Target, a DUF985 domain-containing protein: MPLTAEQIIEMLELSPHPEGGHYRQTWAADAPEGTRPAGTCIYFLLKAGEQSHWHRVDAAEIWLWHAGAPLVLSLSATDEGPKQDLPLGPDLAAGERPQLVVPPGHWQAARSTGDWTLVSCTVSPGFRFEGFTLAPPEFDIP

Starting minibinder, 65 residues: RIARRLRRKMREYFEHYFRTWLFFAKTYPDLSPEEKVRMLAHFLRQFAEQVRKARRELEREARRQ

Predicted complex (target, then binder):
């Protein structure tokens, strides 16, 4: 029997995000205090009905599909769009890719197409709050 | 009425940004109190910017009517 989202959350020790999904940072590159790490990495799990709301970071982010349903990764260089919806998943013949890059400063959003999707996300150079912008709740890019 | 609509947006936006700050503060337990305050200031600046944008949009809608 396949694992449930709740089993994965427990096994990987993921924490809930109030905007949806479950996370844990698994790695940050060593760096001297006051300097930005070369990279960071998280596990991220999205269930049906949850989404990663529109946000952007000041660094490149790579989404890496691991398990579950394919995920739709939505990207836009601008507030106005149009957005690109890209399938993150294992079915190469269907046009899915298990690895997708979000350029620095691009808006990104995500949703699972099934019961759940498990990914990793890397940020290079490493994630920092000063570089993180979250869109307001009703924001959407056509 | 603009004032009522803006108050509703302000509440929604505050909850959105404040809850996000709480999540990150919990996720990164090694942050110093000073770093947590700096992070809160970052999210509050985003909140304030979005409230100003929402007010301008509401005022523009009122003029078009």
């Amino acid at each position: 029997m396949p694992l449930t989202a709740e089993q994965i959350i427990e096994m990987l020790e993921l924490s809930p995000h109030p905007e949806g999904g479950h996370y844990r940072q698994t790695w940050a590159a060593d760096a001297p205090e006051g300097t930005r790490p070369a990279g960071t990495c998280i596990y991220f799990l999205l269930k049906a009905g949850e989404q990663s709301h529109w946000h952007r970071v000041d660094a490149a982010e790579i989404w890496l599909w691991h398990a579950g349903a394919p995920l739709v990764l939505s990207l836009s260089a601008t507030d106005e769009g149009p957005k690109q919806d890209l399938p993150l998943g294992p079915d190469l013949a269907a046009g899915e890719r298990p690895q997708l890059v979000v350029p620095p400063g691009h808006w990104q959003a995500a949703r699972s197409t099934g019961d759940w999707t498990l990914v990793s996300c890397t940020v290079s150079p490493g994630f920092r709050f000063e570089g993180f912008t979250l869109a307001p709740p009703e924001f959407d890019i056509p | 009425r603009i004032a009522r609509r803006l108050r509703r947006k302000m509440r929604e936006y505050f909850e959105h940004y404040f809850r996000t700050w709480l999540f990150f503060a919990k996720t990164y337990p090694d942050l110093s109190p000073e770093e947590k305050v700096r992070m809160l200031a970052h999210f509050l600046r985003q909140f304030a910017e979005q409230v100003r944008k929402a007010r301008r949009e509401l005022e523009r809608e009122a003029r078009r009517q």

The binder's two helices and connecting loop cover a site built around the target's Phe127, Phe129, Phe132 and Leu134. Target Pro18, Tyr23 and Gln25 border this hydrophobic patch, and the site continues along a loop carrying Pro136, Pro137 and Glu138. All structures and binding outcomes here are computational estimates, not measurements.

Every change is made in the binder, on the working design: the best so far, initially the starting sequence.

Q: What does Y13R, in the first helix, do?

A: Predicted binding is weaker. Tyr13 rests against target Pro136 and Pro137 and hydrogen-bonds to Glu138. Arginine forms a salt bridge with Glu138 but leaves Pro137, while binder Lys9 loses its own bridge to Glu138.

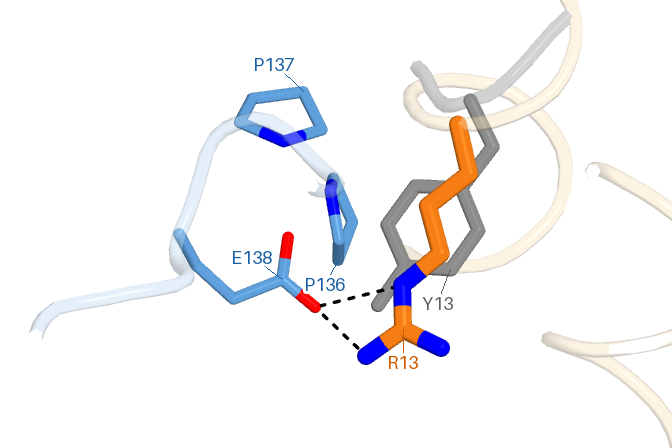
Y13R beside target Pro136, Pro137 and Glu138, with the old side chain gray, the new one orange and target residues blue. Only one of the repeated predictions is pictured each time, with dashes for its possible hydrogen bonds; the text follows the consensus of the predictions, so the two can differ.

Q: How do F24W, Y28E and M39L fare together?

A: They are predicted to be deleterious. Phe24 contacts target Phe127, Phe129 and Phe132, whereas tryptophan meets Phe129 and Pro18. In the loop, Glu28 trades target Gln25 and Phe129 for a hydrogen bond to Tyr23; Leu39 retains Phe129. Reduced aromatic packing may be the cost.

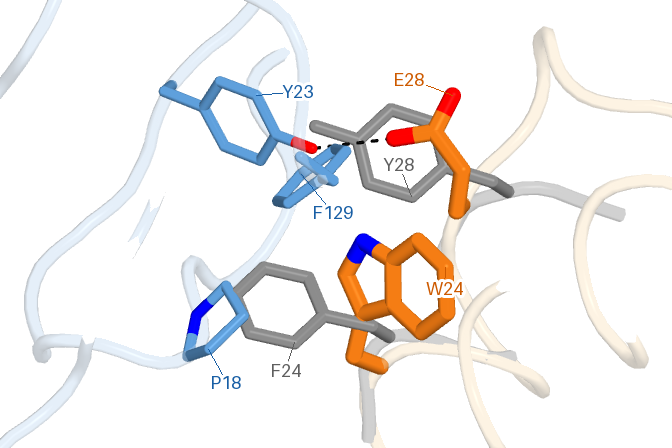
F24W and Y28E near target Pro18, Tyr23 and Phe129, with the old binder overlaid on the new pose.

Q: What about H16V and M39V, one in each helix?

A: Predicted binding weakens. His16 hydrogen-bonds to target Glu19 and the Ala135 backbone while touching Leu134, Pro136 and Pro137; valine keeps only Pro137. Val39 still meets target Phe129, making position 16 the likelier cause.

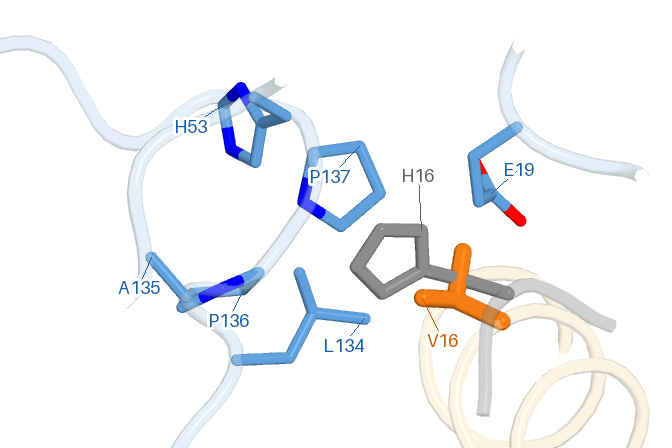
H16V with target Glu19 and Leu134 through Pro137.

Q: How does Y13I compare with the working design?

A: Its predicted binding is weaker. Isoleucine makes no lasting target contact, suggesting that hydrophobicity cannot replace tyrosine's reach and flat ring.

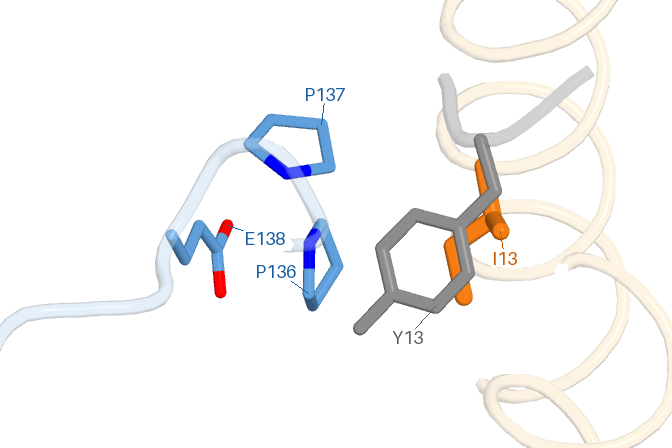
Y13I beside target Pro136, Pro137 and Glu138.

Q: What follows from H42T, in the second helix?

A: It is predicted to be neutral and is not kept. His42 hydrogen-bonds to the backbone of target Phe129 and Phe132, which threonine only grazes. The contacts do not explain why this loss is tolerated.

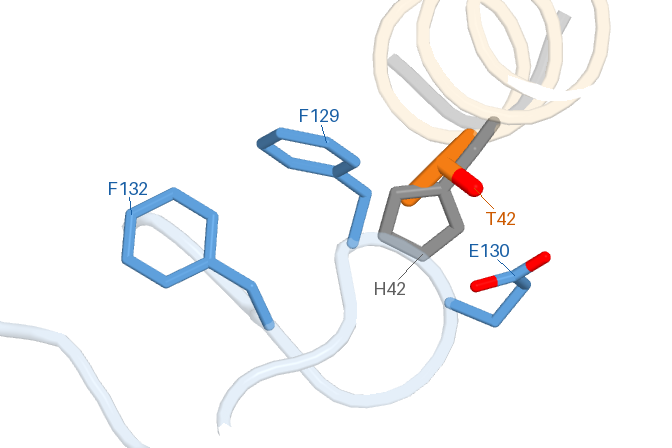
H42T with target Phe129, Glu130 and Phe132.

Q: What do K9N, E12K and Q46I do?

A: The set is predicted to be deleterious. Asn9 loses the salt bridge to target Glu138, and Lys12 scarcely reaches that residue. Ile46 cannot make glutamine's hydrogen bonds to the backbone of target Phe132 and Leu134.

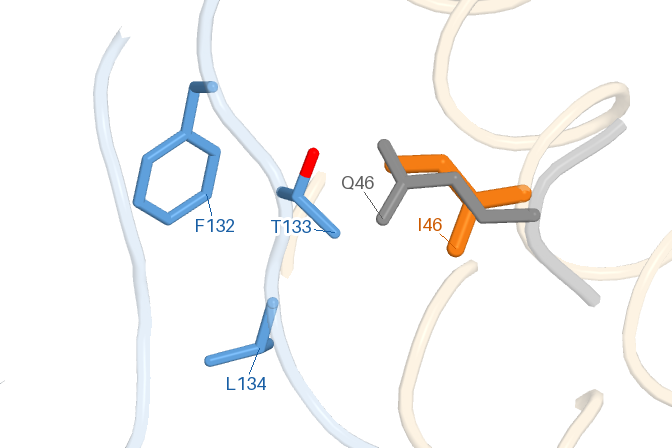
Q46I with target Phe132, Thr133 and Leu134.

Q: And H16N with Y28F?

A: Predicted binding is weaker. Asn16 retains only target Pro137, as valine does. Phe28 lacks the hydroxyl that bonds to target Gln25 and also leaves Phe129. Either loss could matter.

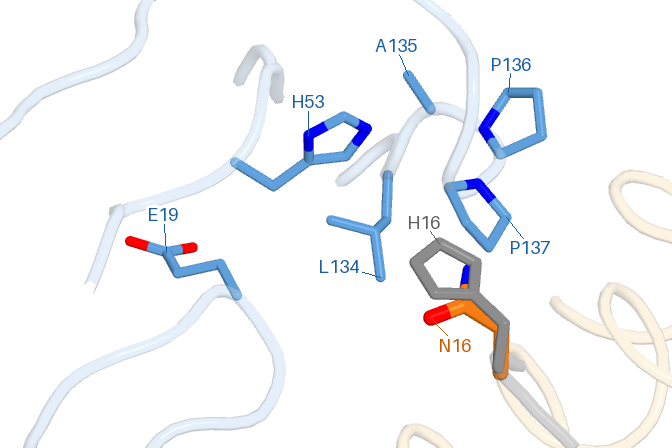
H16N with target Glu19 and Leu134 through Pro137.

Q: How do the neighbouring changes H42R and F43I fare?

A: They are predicted to be deleterious. Arg42 adds hydrogen bonds to target Thr133 and the Glu130 backbone, but Ile43 meets Phe129 in place of Phe132, and binder Phe23 loses target Pro16. Extra hydrogen bonds may not offset the altered packing.

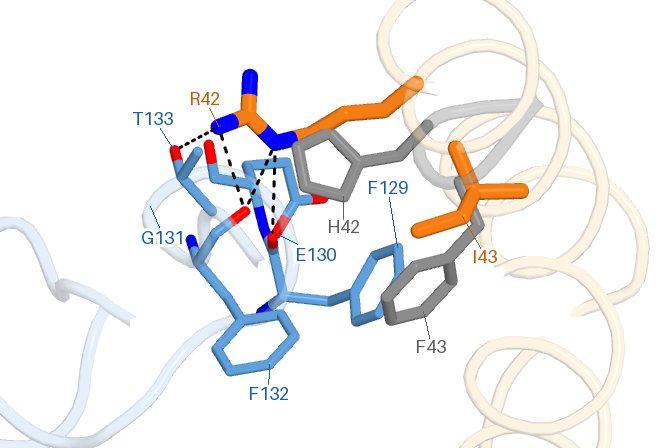
H42R and F43I along target Phe129 through Thr133.

Q: What does Q46I do alone?

A: Predicted binding is about the same, so Gln46 stays. Isoleucine keeps contact with target Thr133 without the backbone hydrogen bonds. The earlier triple change therefore probably suffers from K9N, E12K or the combination.

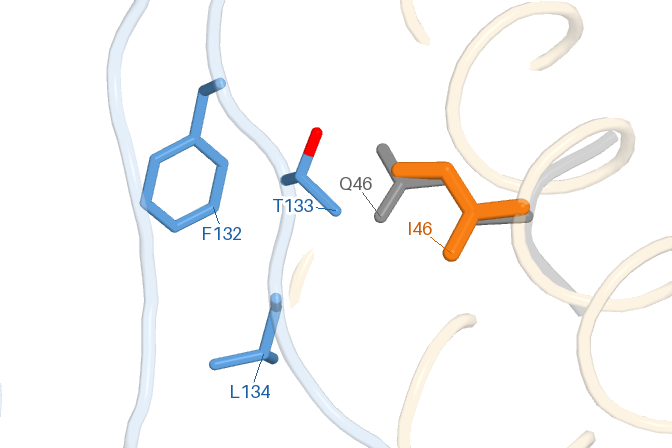
Q46I beside target Phe132, Thr133 and Leu134.

Q: What about F23I, late in the first helix?

A: It is predicted to be beneficial and enters the working design. Phe23 spans target Pro16, His17, Pro18 and Tyr23; isoleucine touches only Pro18. However, binder Thr27 gains target Ser15 and a hydrogen bond to Tyr23, and binder Tyr28 reaches Phe127. The smaller side chain may let its neighbours settle closer.

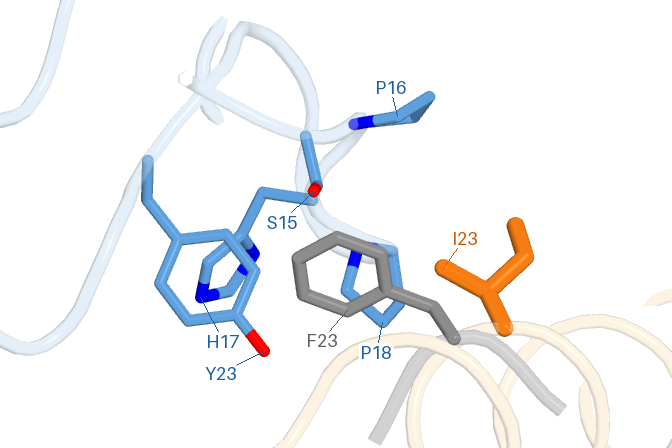
F23I with target Ser15 through Pro18 and Tyr23.

Q: What happens with F24N and L31M?

A: Predicted binding is much weaker. Phe24 now nestles among target His17, Pro18, Tyr23, Phe129 and Phe132, whereas asparagine merely brushes Tyr23. Met31 preserves the loop's contact with target Phe129, so the missing ring is the likelier cause.

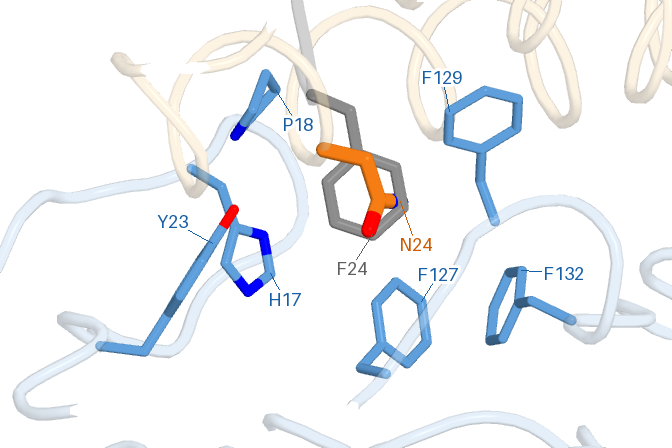
F24N among target His17, Pro18, Tyr23, Phe127, Phe129 and Phe132.

Q: How do Y17F, I23A and Y28F fare?

A: They are predicted to be strongly deleterious. Both rings still pack, but without hydroxyls, position 17 loses its hydrogen bond to the target's Leu134 backbone and position 28 its bond to Gln25. Ala23 still touches target Pro18, with less bulk. The individual effects cannot be separated.

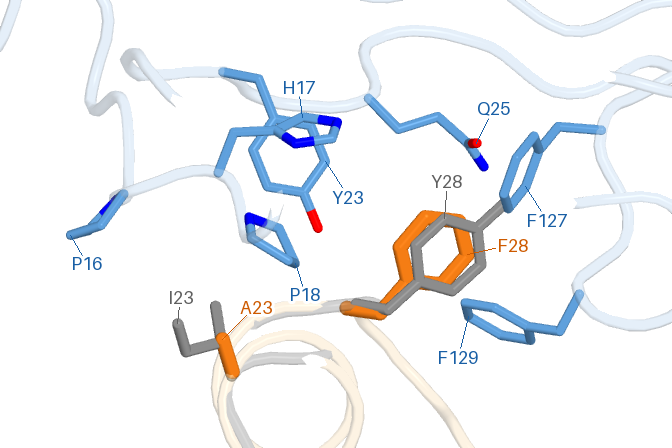
Y28F and I23A near target Pro18, Tyr23, Gln25, Phe127 and Phe129.

Q: What about F24G with T27V?

A: Predicted binding is far weaker. Glycine gives up nearly all of Phe24's packing and may destabilize the helix. Val27 keeps threonine's contacts with target Ser15 and Tyr23 but cannot hydrogen-bond to the latter.

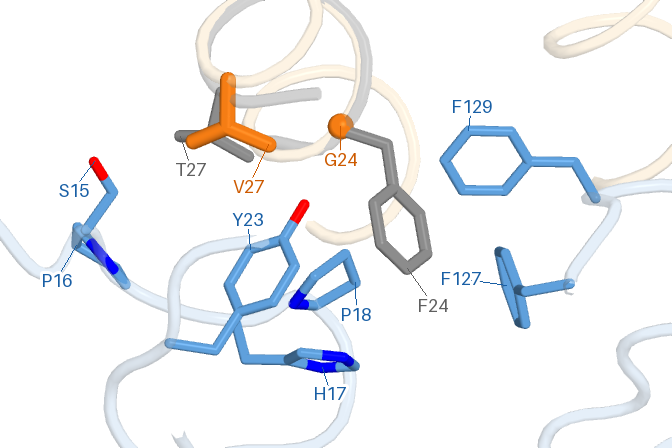
T27V and F24G near target Ser15, Pro18, Tyr23 and Phe129.

Q: What do Y13F and M39V do?

A: The pair is predicted to be deleterious. Phe13 retains target Pro136 and Pro137 but loses Glu138, while Val39 still meets Phe129. The missing hydroxyl is a plausible cause, though the shorter residue at 39 may contribute.

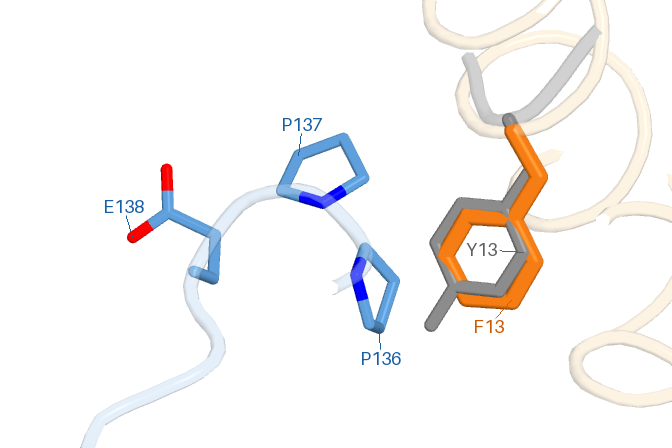
Y13F beside target Pro136, Pro137 and Glu138.

Q: How does a design with Y28L, E35D and E49R compare?

A: Predicted binding is stronger, and all three changes carry forward. Leu28 keeps only target Phe127 of tyrosine's partners, and binder Phe24 gains that ring too. In the second helix, Asp35 only skims target Phe129 and Arg49 has no stable partner. The contacts do not clearly explain the gain.

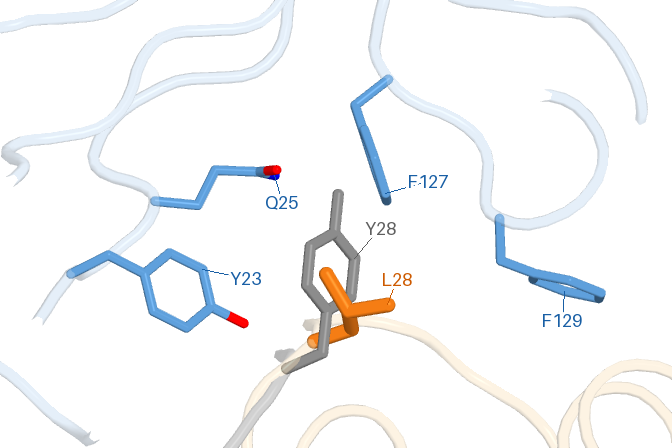
Y28L with target Tyr23, Gln25, Phe127 and Phe129.

Q: What follows from T20A and Q50N?

A: They are predicted to be beneficial and join the working design. Ala20 releases target Leu134 but keeps Pro18, and Asn50 keeps Pro136. Binder Ile23 gains target Pro16, and binder Phe24 gains target Tyr23. Less bulk may seat the first helix better, though neither change is tested alone.

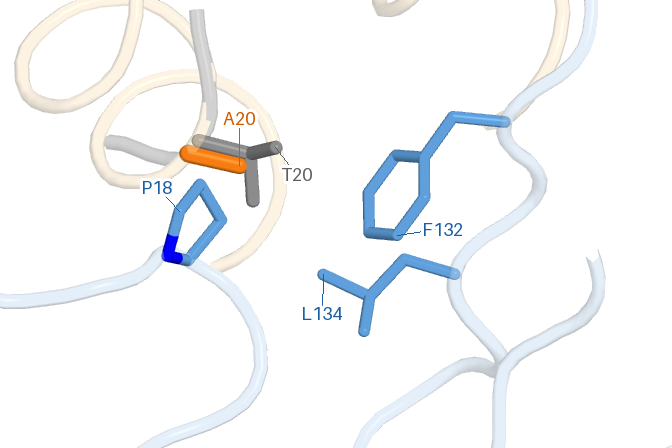
T20A with target Pro18, Phe132 and Leu134.

Q: What about I2V, L28E and P33G?

A: Predicted binding is weaker. Glu28 exchanges packing against target Phe127 for a hydrogen bond to Tyr23, and binder Phe24, Thr27 and Pro29 lose contacts. A charge may suit this aromatic edge poorly. Positions 2 and 33 lack steady target contacts, although Gly33 could loosen the fold.

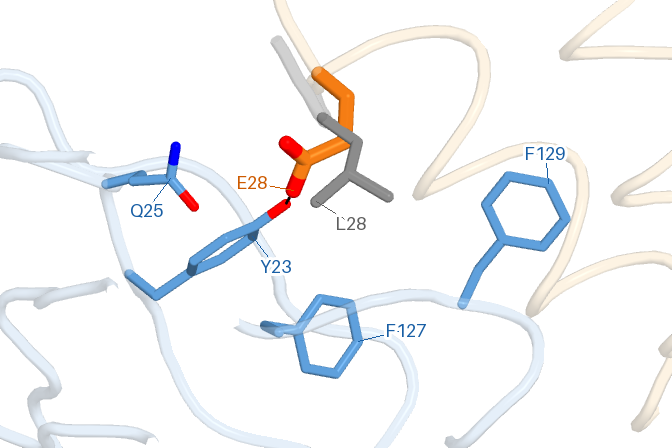
L28E with target Tyr23, Gln25, Phe127 and Phe129.

Q: How do Y13F, F24E and R38L fare?

A: They are predicted to be strongly deleterious. Glu24 hydrogen-bonds to target Tyr23 but abandons His17, Phe127 and Phe132. Leu38 loses arginine's salt bridge to target Glu130, and binder positions 9 and 13 both release Glu138. Lost packing and lost polar bonds probably add up.

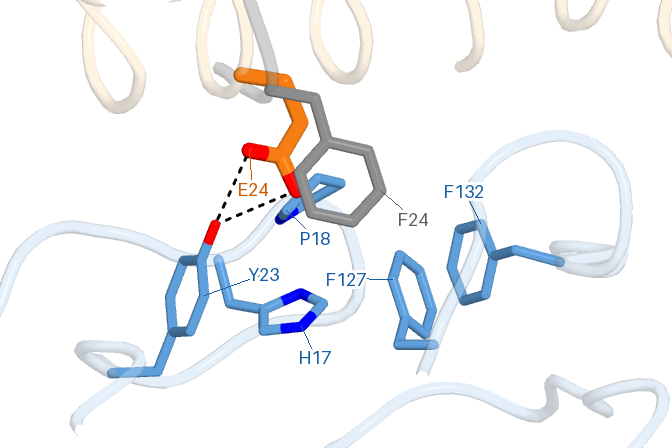
F24E among target His17, Pro18, Tyr23, Phe127 and Phe132.

Q: What do A20T and M39A do?

A: Predicted binding weakens. Thr20 regains target Leu134, but binder Ile23 loses target Pro16 and His17. Ala39 still touches target Phe129, which binder Arg38 now leaves. Added bulk at 20 or reduced bulk at 39 could be responsible.

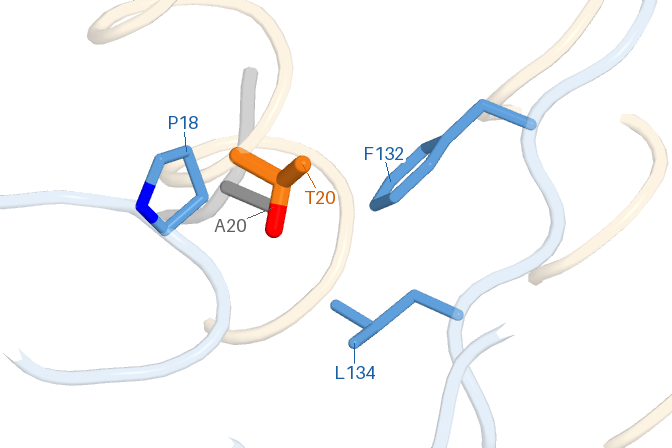
A20T with target Pro18, Phe132 and Leu134.

The best design carries T20A, F23I, Y28L, E35D, E49R and Q50N, and its predicted binding is much stronger than the starting design's, with a confidently modelled interface.

Its sequence: RIARRLRRKMREYFEHYFRAWLIFAKTLPDLSPEDKVRMLAHFLRQFARNVRKARRELEREARRQ

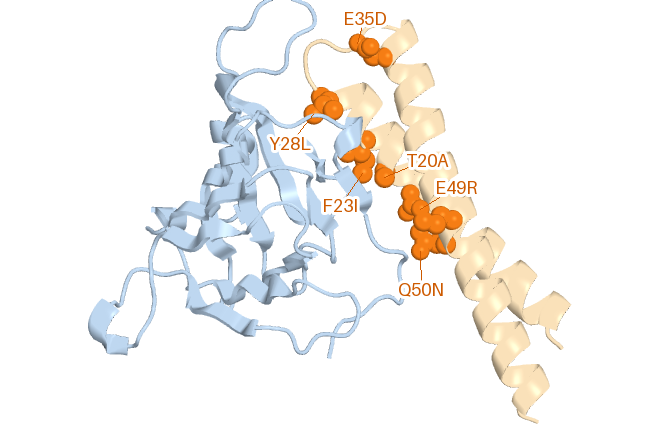
The final complex, with the target pale blue, the binder pale orange and side chains that differ from the start as orange spheres.

The predictions favor a binder with phenylalanine at 24, set among target Pro18, Tyr23, Phe127 and Phe132. Every design replacing it fares worse, although each carries other changes. Around it they favor modest nonpolar side chains: Ile23 on direct evidence, and Ala20 and Leu28 as parts of combinations.

Along target Leu134 to Glu138, the preferred binder residues combine rings with hydrogen bonds: Tyr13 most clearly, and probably His16 and Tyr17. Binder Thr27 supplies a hydroxyl for target Tyr23, Met39 and Phe43 cover target Phe129 and Phe132, and Lys9 and Arg38 pair with target Glu138 and Glu130. Binder positions 42 and 46 tolerate threonine and isoleucine, respectively. The predictions argue against small or polar residues at 24, glutamate at 28, and giving up hydrophobic packing merely to add a polar bond.